Designing a minibinder against a DUF3127 domain-containing protein

The most distinctive residue at this site is a tryptophan, set among strands that also carry arginines and glutamines. Our target is a DUF3127 domain-containing protein, and we approach it with an 80-residue minibinder. Nothing here is assayed: every structure and every effect on binding is a model's prediction.

The target sequence: MDNEIKIKGTVAVLCPLRQGRSKSTGALWQSQVFVLDTGGRFPCKVPIKLFGEAVEKFPLRLGQEVTAYIDLDGREYNGVWYSEIKAWKIEYSTGAAQA

The starting binder: GPPRREFEFKFKDGDNENTLRIIEIGDEIILEKMYGKRPMSRRRYFDLFMRHVAKEASPEQRAVVAKHAKEIKELILLNQ

Predicted complex (target, then binder):
């Protein structure tokens, strides 16, 4: 059985590509956040992160309809937990245009 | 915490306007890169940015780029 989590939507926001160097490992990192608008009766704006090689493998444009395959994760900072949604695969769709 | 300064550079490639922000935190930097309507190669982005700095940047902007020149180059070009 497939346990993949996926979310379909339209790219509503493209945030800038961020790049830096990890203090703990010295390795270079990059990430880009995009916001999917799920549409429908109760639309959600869902911020999703592409990290590392995924940033270049999955180019995005405003207004594209995509299906993002995601991992749900979290980070703790000063006793506070924050959600993080990361995409490891993007499928590009013409499905919204057909509907 | 460590001092934070932010610098923003806008530079064109034809009809595309690209943006680079340098966020300096202490002696380290984070880059925020935005291409215009179309992506370009990392080499071209870097070359256009450095040309913009040479021709149009303020003294303070030139100084931060000079201070971090090696890291800026590495961050922009490393996966070539």
């Amino acid at each position: 059985m497939d346990n993949e989590i996926k979310i379909k939507g339209t790219v509503a926001v493209l945030c800038p590509l961020r790049q830096g160097r990890s203090k703990s490992t010295g390795a270079l990192w990059q990430s880009q956040v995009f916001v999917l608008d799920t549409g429908g009766r109760f639309p959600c704006k869902v911020p999703i992160k592409l990290f590392g090689e995924a940033v270049e493998k999955f180019p995005l444009r405003l207004g594209q309809e995509v299906t993002a395959y995601i991992d749900l994760d979290g980070r703790e900072y000063n006793g506070v937990w924050y959600s993080e949604i990361k995409a490891w695969k993007i499928e590009y769709s013409t499905g919204a245009a057909q509907a | 915490g460590p001092p934070r300064r932010e610098f923003e550079f806008k530079f064109k490639d034809g009809d595309n306007e690209n943006t680079l922000r340098i966020i300096e935190i202490g002696d380290e930097i984070i880059l925020e890169k935005m291409y215009g309507k179309r992506p370009m190669s990392r080499r071209r982005y870097f070359d256009l940015f450095m040309r913009h700095v040479a021709k149009e940047a303020s003294p303070e902007q030139r100084a931060v780029v000079a201070k971090h020149a090696k890291e800026i180059k590495e961050l922009i070009l490393l996966n070539q």

The binder's third strand pairs with the target's backbone at L17 and Q19 and rests against the tryptophan, W29. Two binder helices add salt bridges to the target's E56 and R21. Every mutation is in the binder, and the starting design is our first running best.

1. The L31W/L78I variant's affinity probably sinks far below the running best. Binder L31 makes a backbone hydrogen bond with target Q19, while L78 only grazes target L28. The model cannot place the variant reliably; perhaps tryptophan is too bulky for the paired strand.

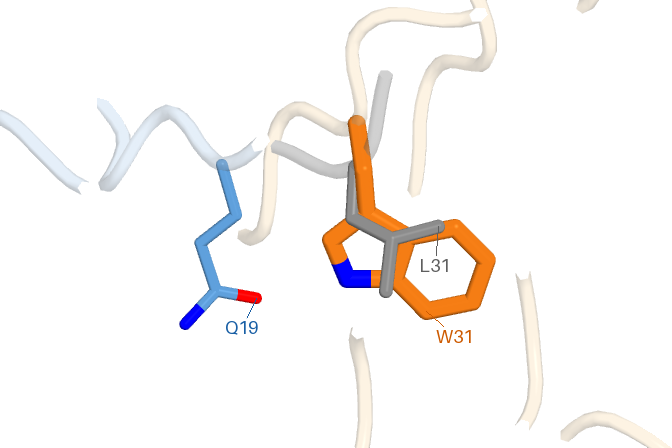
L31W beside target Q19, with the old side chain gray, the new one orange and target residues blue. Dashes in these pictures mark polar contacts in a single prediction; the description keeps to bonds found in a majority of the models.

2. With R38K/E74A installed, the binder is predicted to bind better, and we carry both forward. Position 38 stays clear of the target. Alanine at 74 gives up a salt bridge to target R21, but binder L78 now settles against target Q30. That bridge seems dispensable, perhaps because binder E71 also serves R21.

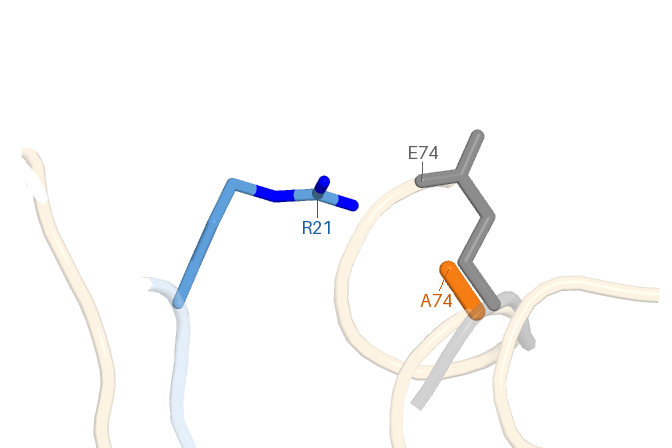
E74A beside target R21.

3. E32Q/N79L impairs predicted binding. Binder E32 lies against target R18 in a salt bridge; neutral glutamine merely brushes it. Position 79 skims target L28 either way, and binder L78 loses target Q30. The missing charge is a plausible cause.

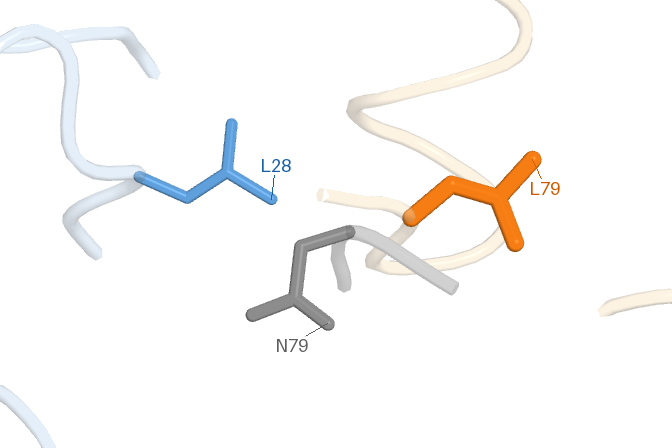
N79L beside target L28.

4. For the binder carrying E32R/I76A, the modelled association is strongly disfavored, with no dependable placement. Arginine replaces the acid facing target R18, so repulsion is likely. Binder I76 hardly meets target Q19, though shrinking it could loosen the binder's own fold.

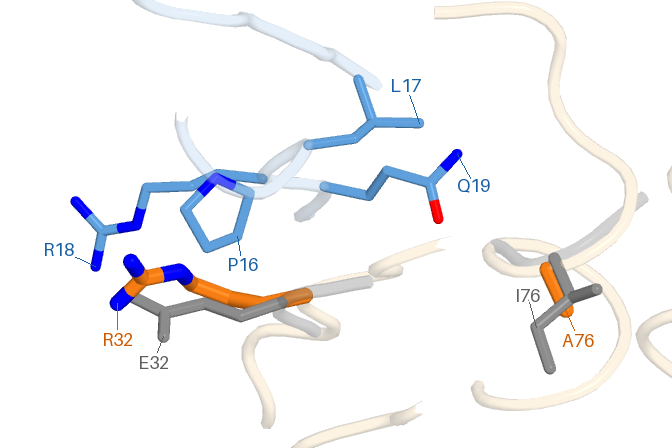
E32R/I76A laid onto the earlier pose, with target P16, L17, R18 and Q19.

5. The I29A/L78F variant's affinity probably falls well below the running best. Binder I29 only skirts target G20, and L78 rests on target Q30. The complex becomes uncertain, so we can only suspect a hollowed binder core or a ring too large for its slot.

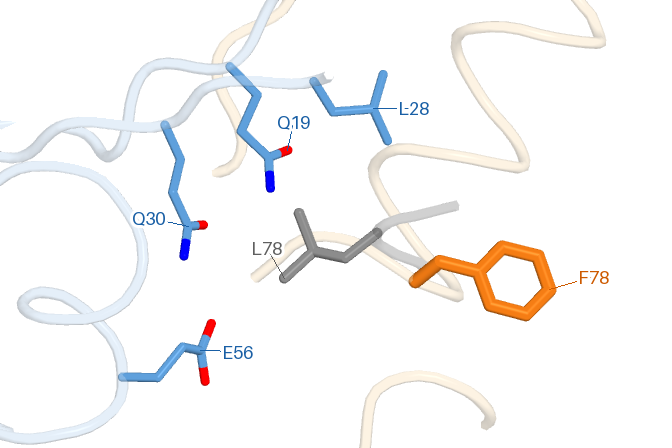
L78F laid onto the earlier pose, with target Q19, L28, Q30 and E56.

6. With P3S/K33R/L78I installed, we expect a superior binder, and this becomes the running best. Position 3 makes no lasting contact. Arginine at 33 keeps lysine's contacts and adds a hydrogen bond to target Q19. Isoleucine at 78 nestles against both target L28 and Q30, and binder R42 gains a hydrogen bond to Q30. We cannot divide the credit, but tolerance of L78I here points to L31W as the trouble in variant 1.

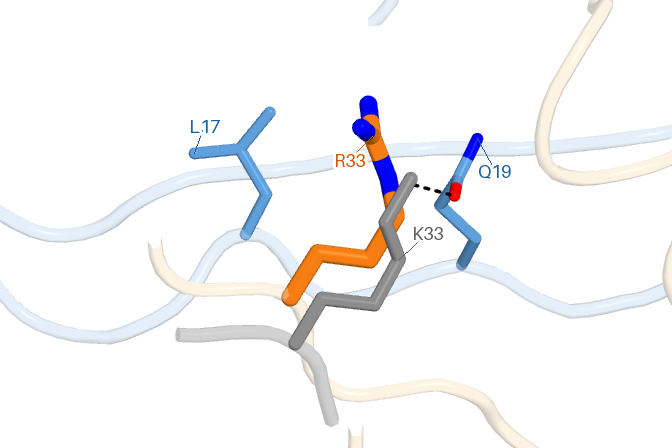
K33R beside target L17 and Q19.

7. E28L/L31I weakens binding in the model. Leucine at 28 leans on target K23, and isoleucine at 31 keeps its backbone bond while pressing closer to target Q19. Yet binder R33 loses its packing against Q19, and binder R42 and I78 let go of target Q30. The local gains apparently cost more elsewhere.

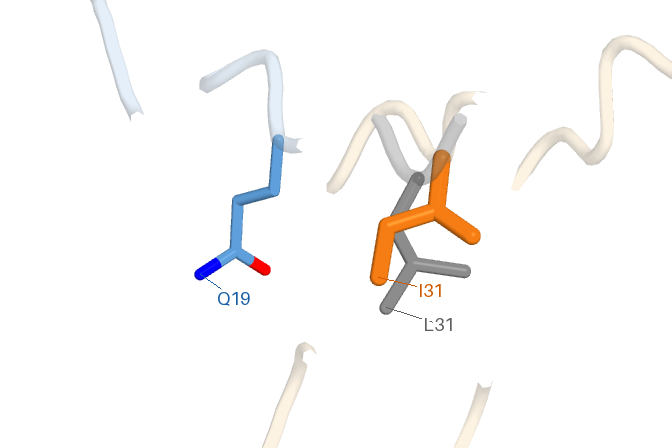
L31I beside target Q19.

8. For the binder carrying R4I/L75F, association is predicted to be heavily disfavored. Binder R4 is away from the interface, whereas L75 fits against target Q19, G20 and L28 and hydrogen-bonds to Q19 through its backbone. No credible complex emerges, plausibly because phenylalanine overfills that space.

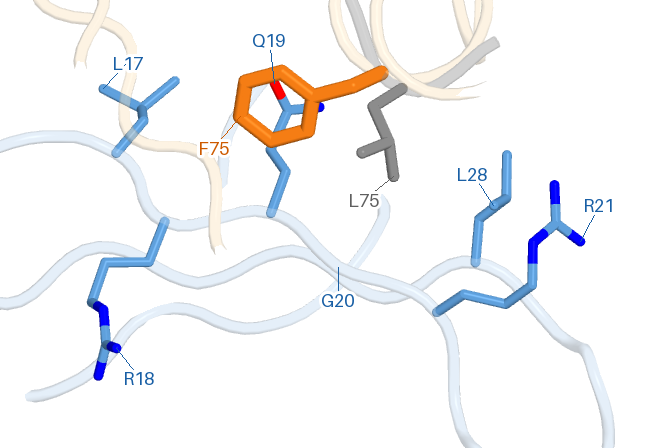
L75F laid onto the earlier pose, with target L17 through R21 and L28.

9. The E32M/R33F variant's affinity probably drops below the running best. Methionine covers target P16 and R18 but cannot form the salt bridge. Phenylalanine keeps the backbone pairing and side-chain packing but loses the hydrogen bond to target Q19. Nonpolar contact seems a poor substitute here.

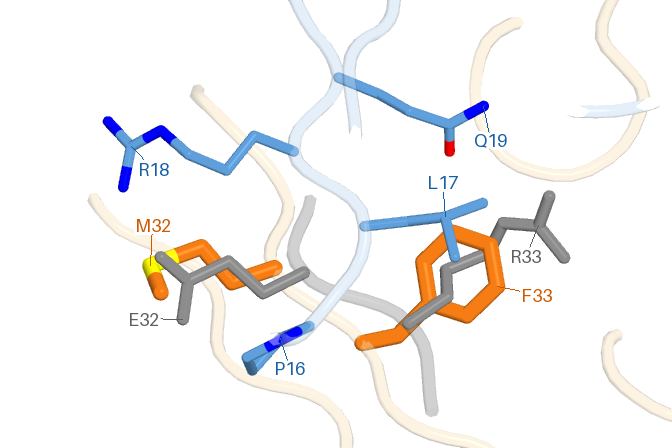
E32M/R33F beside target P16, L17, R18 and Q19.

10. With L20Q/K37S installed, the binder should prove superior, by prediction, and we keep both. Neither position holds on to the target. Elsewhere, binder E28 gains a salt bridge to target K23 and I78 reaches target W29, while R33 retains only its backbone bond to target L17. The effect looks indirect, and the contacts don't reveal its cause.

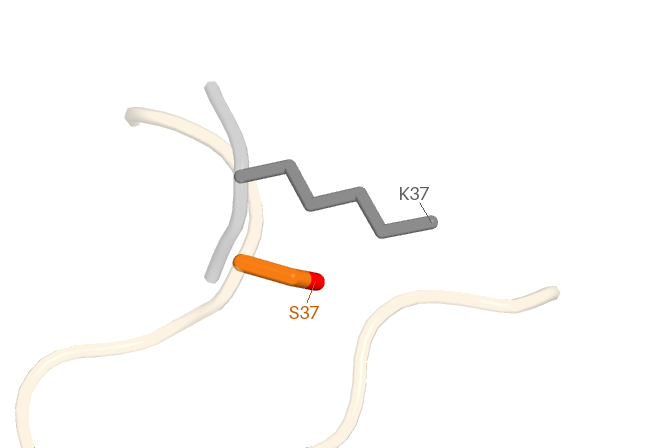
K37S, with no target residue close enough to draw.

11. I29Y/E32K/R42M sharply impairs predicted binding, leaving the docking unresolved. Lysine brings positive charge to target R18. Methionine can make neither binder R42's salt bridge to target E56 nor its hydrogen bond to target Q30. Tyrosine adds bulk where binder I29 scarcely meets the target. Any of these could contribute.

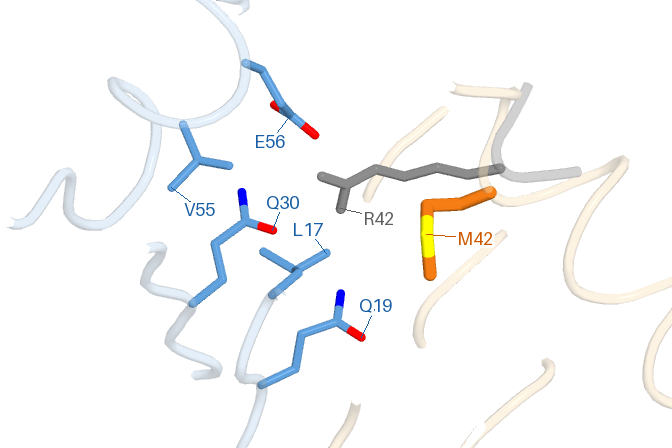
R42M laid onto the earlier pose, with target L17, Q19, Q30, V55 and E56.

12. For the binder carrying I30L/R42E, the computed association is far less favorable, and the model finds no trustworthy arrangement. Leucine reshapes the side chain resting on target W29. The likelier problem is glutamate at 42, which turns attraction to target E56 into a meeting of like charges.

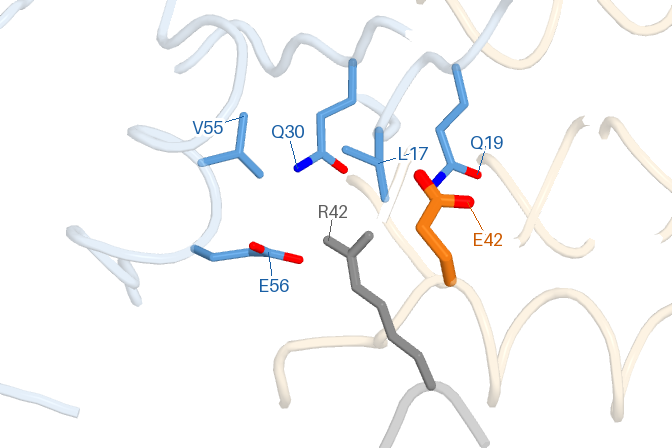
R42E laid onto the earlier pose, with target L17, Q19, Q30, V55 and E56.

13. The E32L/I76K variant's affinity probably sinks below the running best. Leucine lies across target P16 and R18, lysine gains a hydrogen bond to target Q19, and binder Y35 meets P16. Once more, new contacts apparently fail to repay the lost salt bridge to R18.

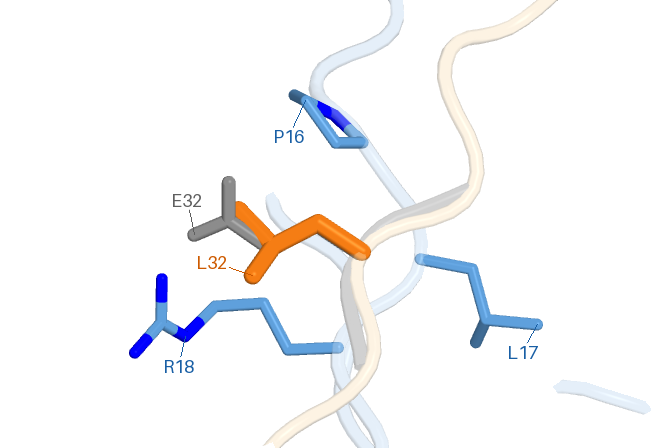
E32L beside target P16, L17 and R18.

14. With E28P/L31P/E71S installed, we predict a far inferior binder, one the model cannot seat convincingly. The acids that pair with target K23 and R21 are gone. Proline also lacks a backbone NH, so these prolines probably disrupt the strand and its pairing with target Q19.

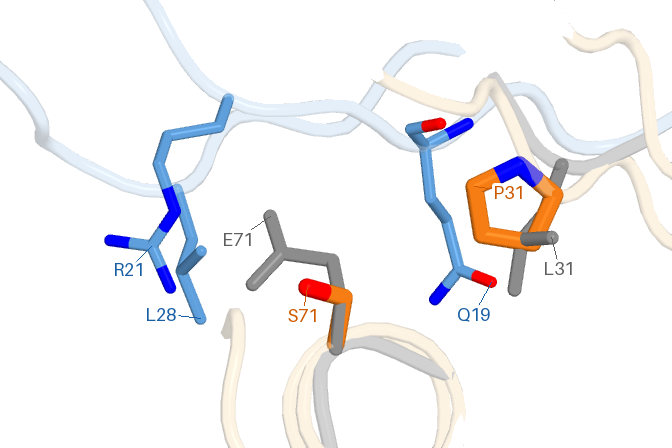
L31P/E71S laid onto the earlier pose, with target Q19, R21 and L28.

15. R33K/L75A reduces predicted binding. Lysine keeps the backbone bond to target L17 and adds side-chain contact there. Alanine keeps its backbone bond to target Q19 but no longer fills the space by Q19, G20 and L28. Binder A74 now meets target L28, seemingly without making up the loss.

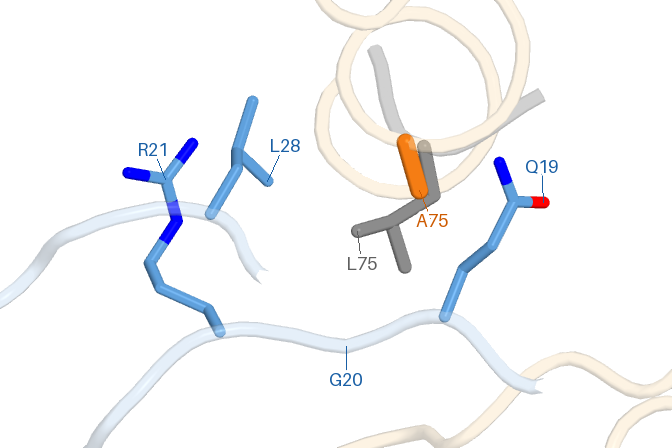
L75A beside target Q19, G20, R21 and L28.

16. For the binder carrying E28D/I30V, the modelled association is about on par with the running best, which stays in place. Aspartate loses some packing but still forms a salt bridge with target K23, and valine still rests on target W29. Shorter side chains of the same chemistry seem sufficient.

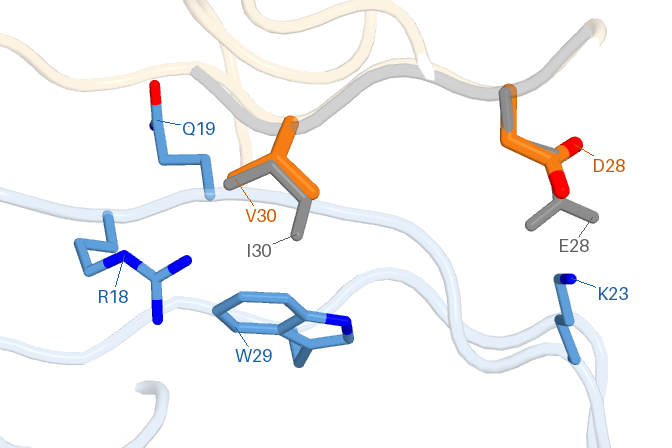
E28D/I30V beside target R18, Q19, K23 and W29.

17. The R33Q/E71V/L75I variant's affinity probably sinks far below the running best. Glutamine preserves the pairing with target L17. Valine touches target R21 without a salt bridge, isoleucine misses target L28, and binder E28 loses its bridge to target K23. These losses plausibly add up.

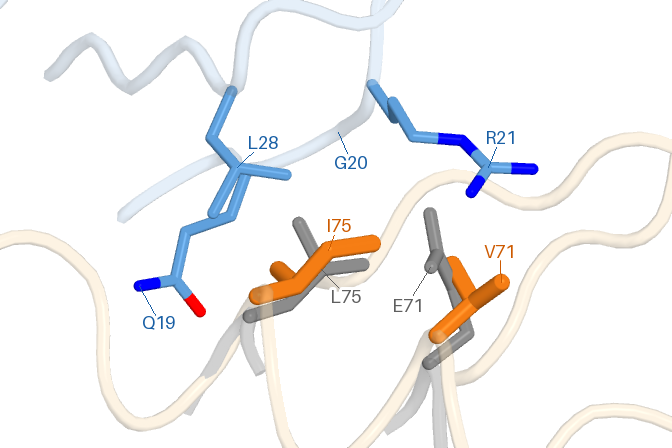
E71V/L75I beside target Q19, G20, R21 and L28.

18. With I29T/L31S installed, the binder is expected to prove much inferior, with no reliable position on the target. Binder I29 makes only glancing contact, and L31 binds target Q19 through its backbone. Their hydrophobic side chains may instead support the strand from within the binder, a job small polar residues would do poorly.

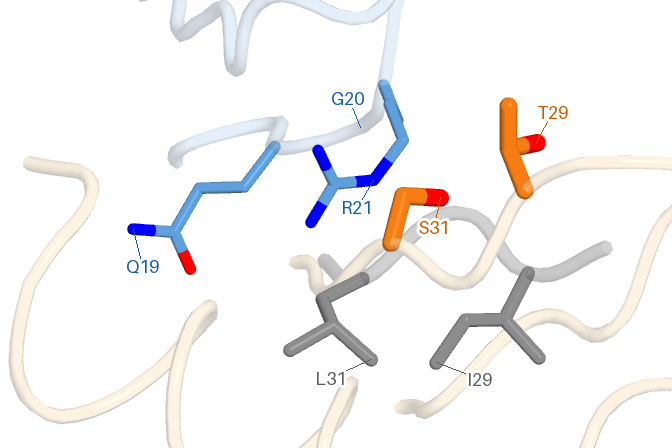
I29T/L31S laid onto the earlier pose, with target Q19, G20 and R21.

The overall best is variant 10, which carries P3S/L20Q/K33R/K37S/R38K/E74A/L78I. It is predicted to bind far better than the start, with a confidently modelled interface.

Its sequence: GPSRREFEFKFKDGDNENTQRIIEIGDEIILERMYGSKPMSRRRYFDLFMRHVAKEASPEQRAVVAKHAKEIKALILINQ

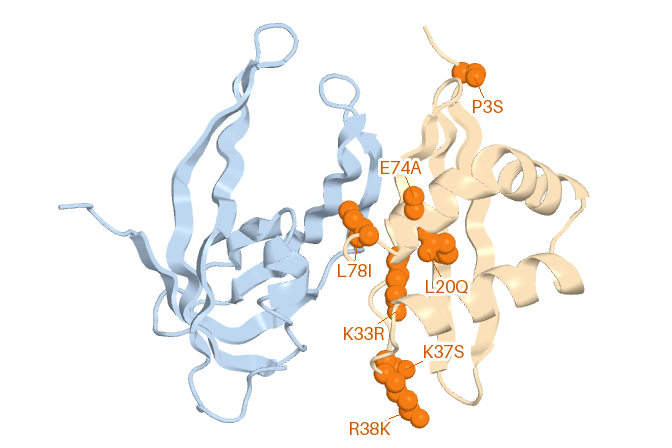
The final complex, with the target pale blue, the binder pale orange and side chains that differ from the start as orange spheres.

So what does this target want? The predictions favor an intact binder strand, paired through positions 31 and 33 with the target's Q19 and L17, with I29 and L31 retained. They favor complementary charges: binder E32 for target R18, E71 for R21, either acid at 28 for K23, and R42 for E56, which binder N79 and Q80 also hydrogen-bond in the final model.

They also favor medium-sized aliphatic side chains: isoleucine or valine at 30 against target W29, leucine at 75 over Q19, G20 and L28, and isoleucine at 78 against L28, W29 and Q30. Binder M34 and Y35 cover target P16 and L14.

Because the mutations come in groups, individual blame remains an inference. Still, the predictions steer us away from removing or reversing the charges at 32, 42 and 71, from aromatic rings at 31, 75 and 78, from shrinking L75, and from prolines in the pairing strand.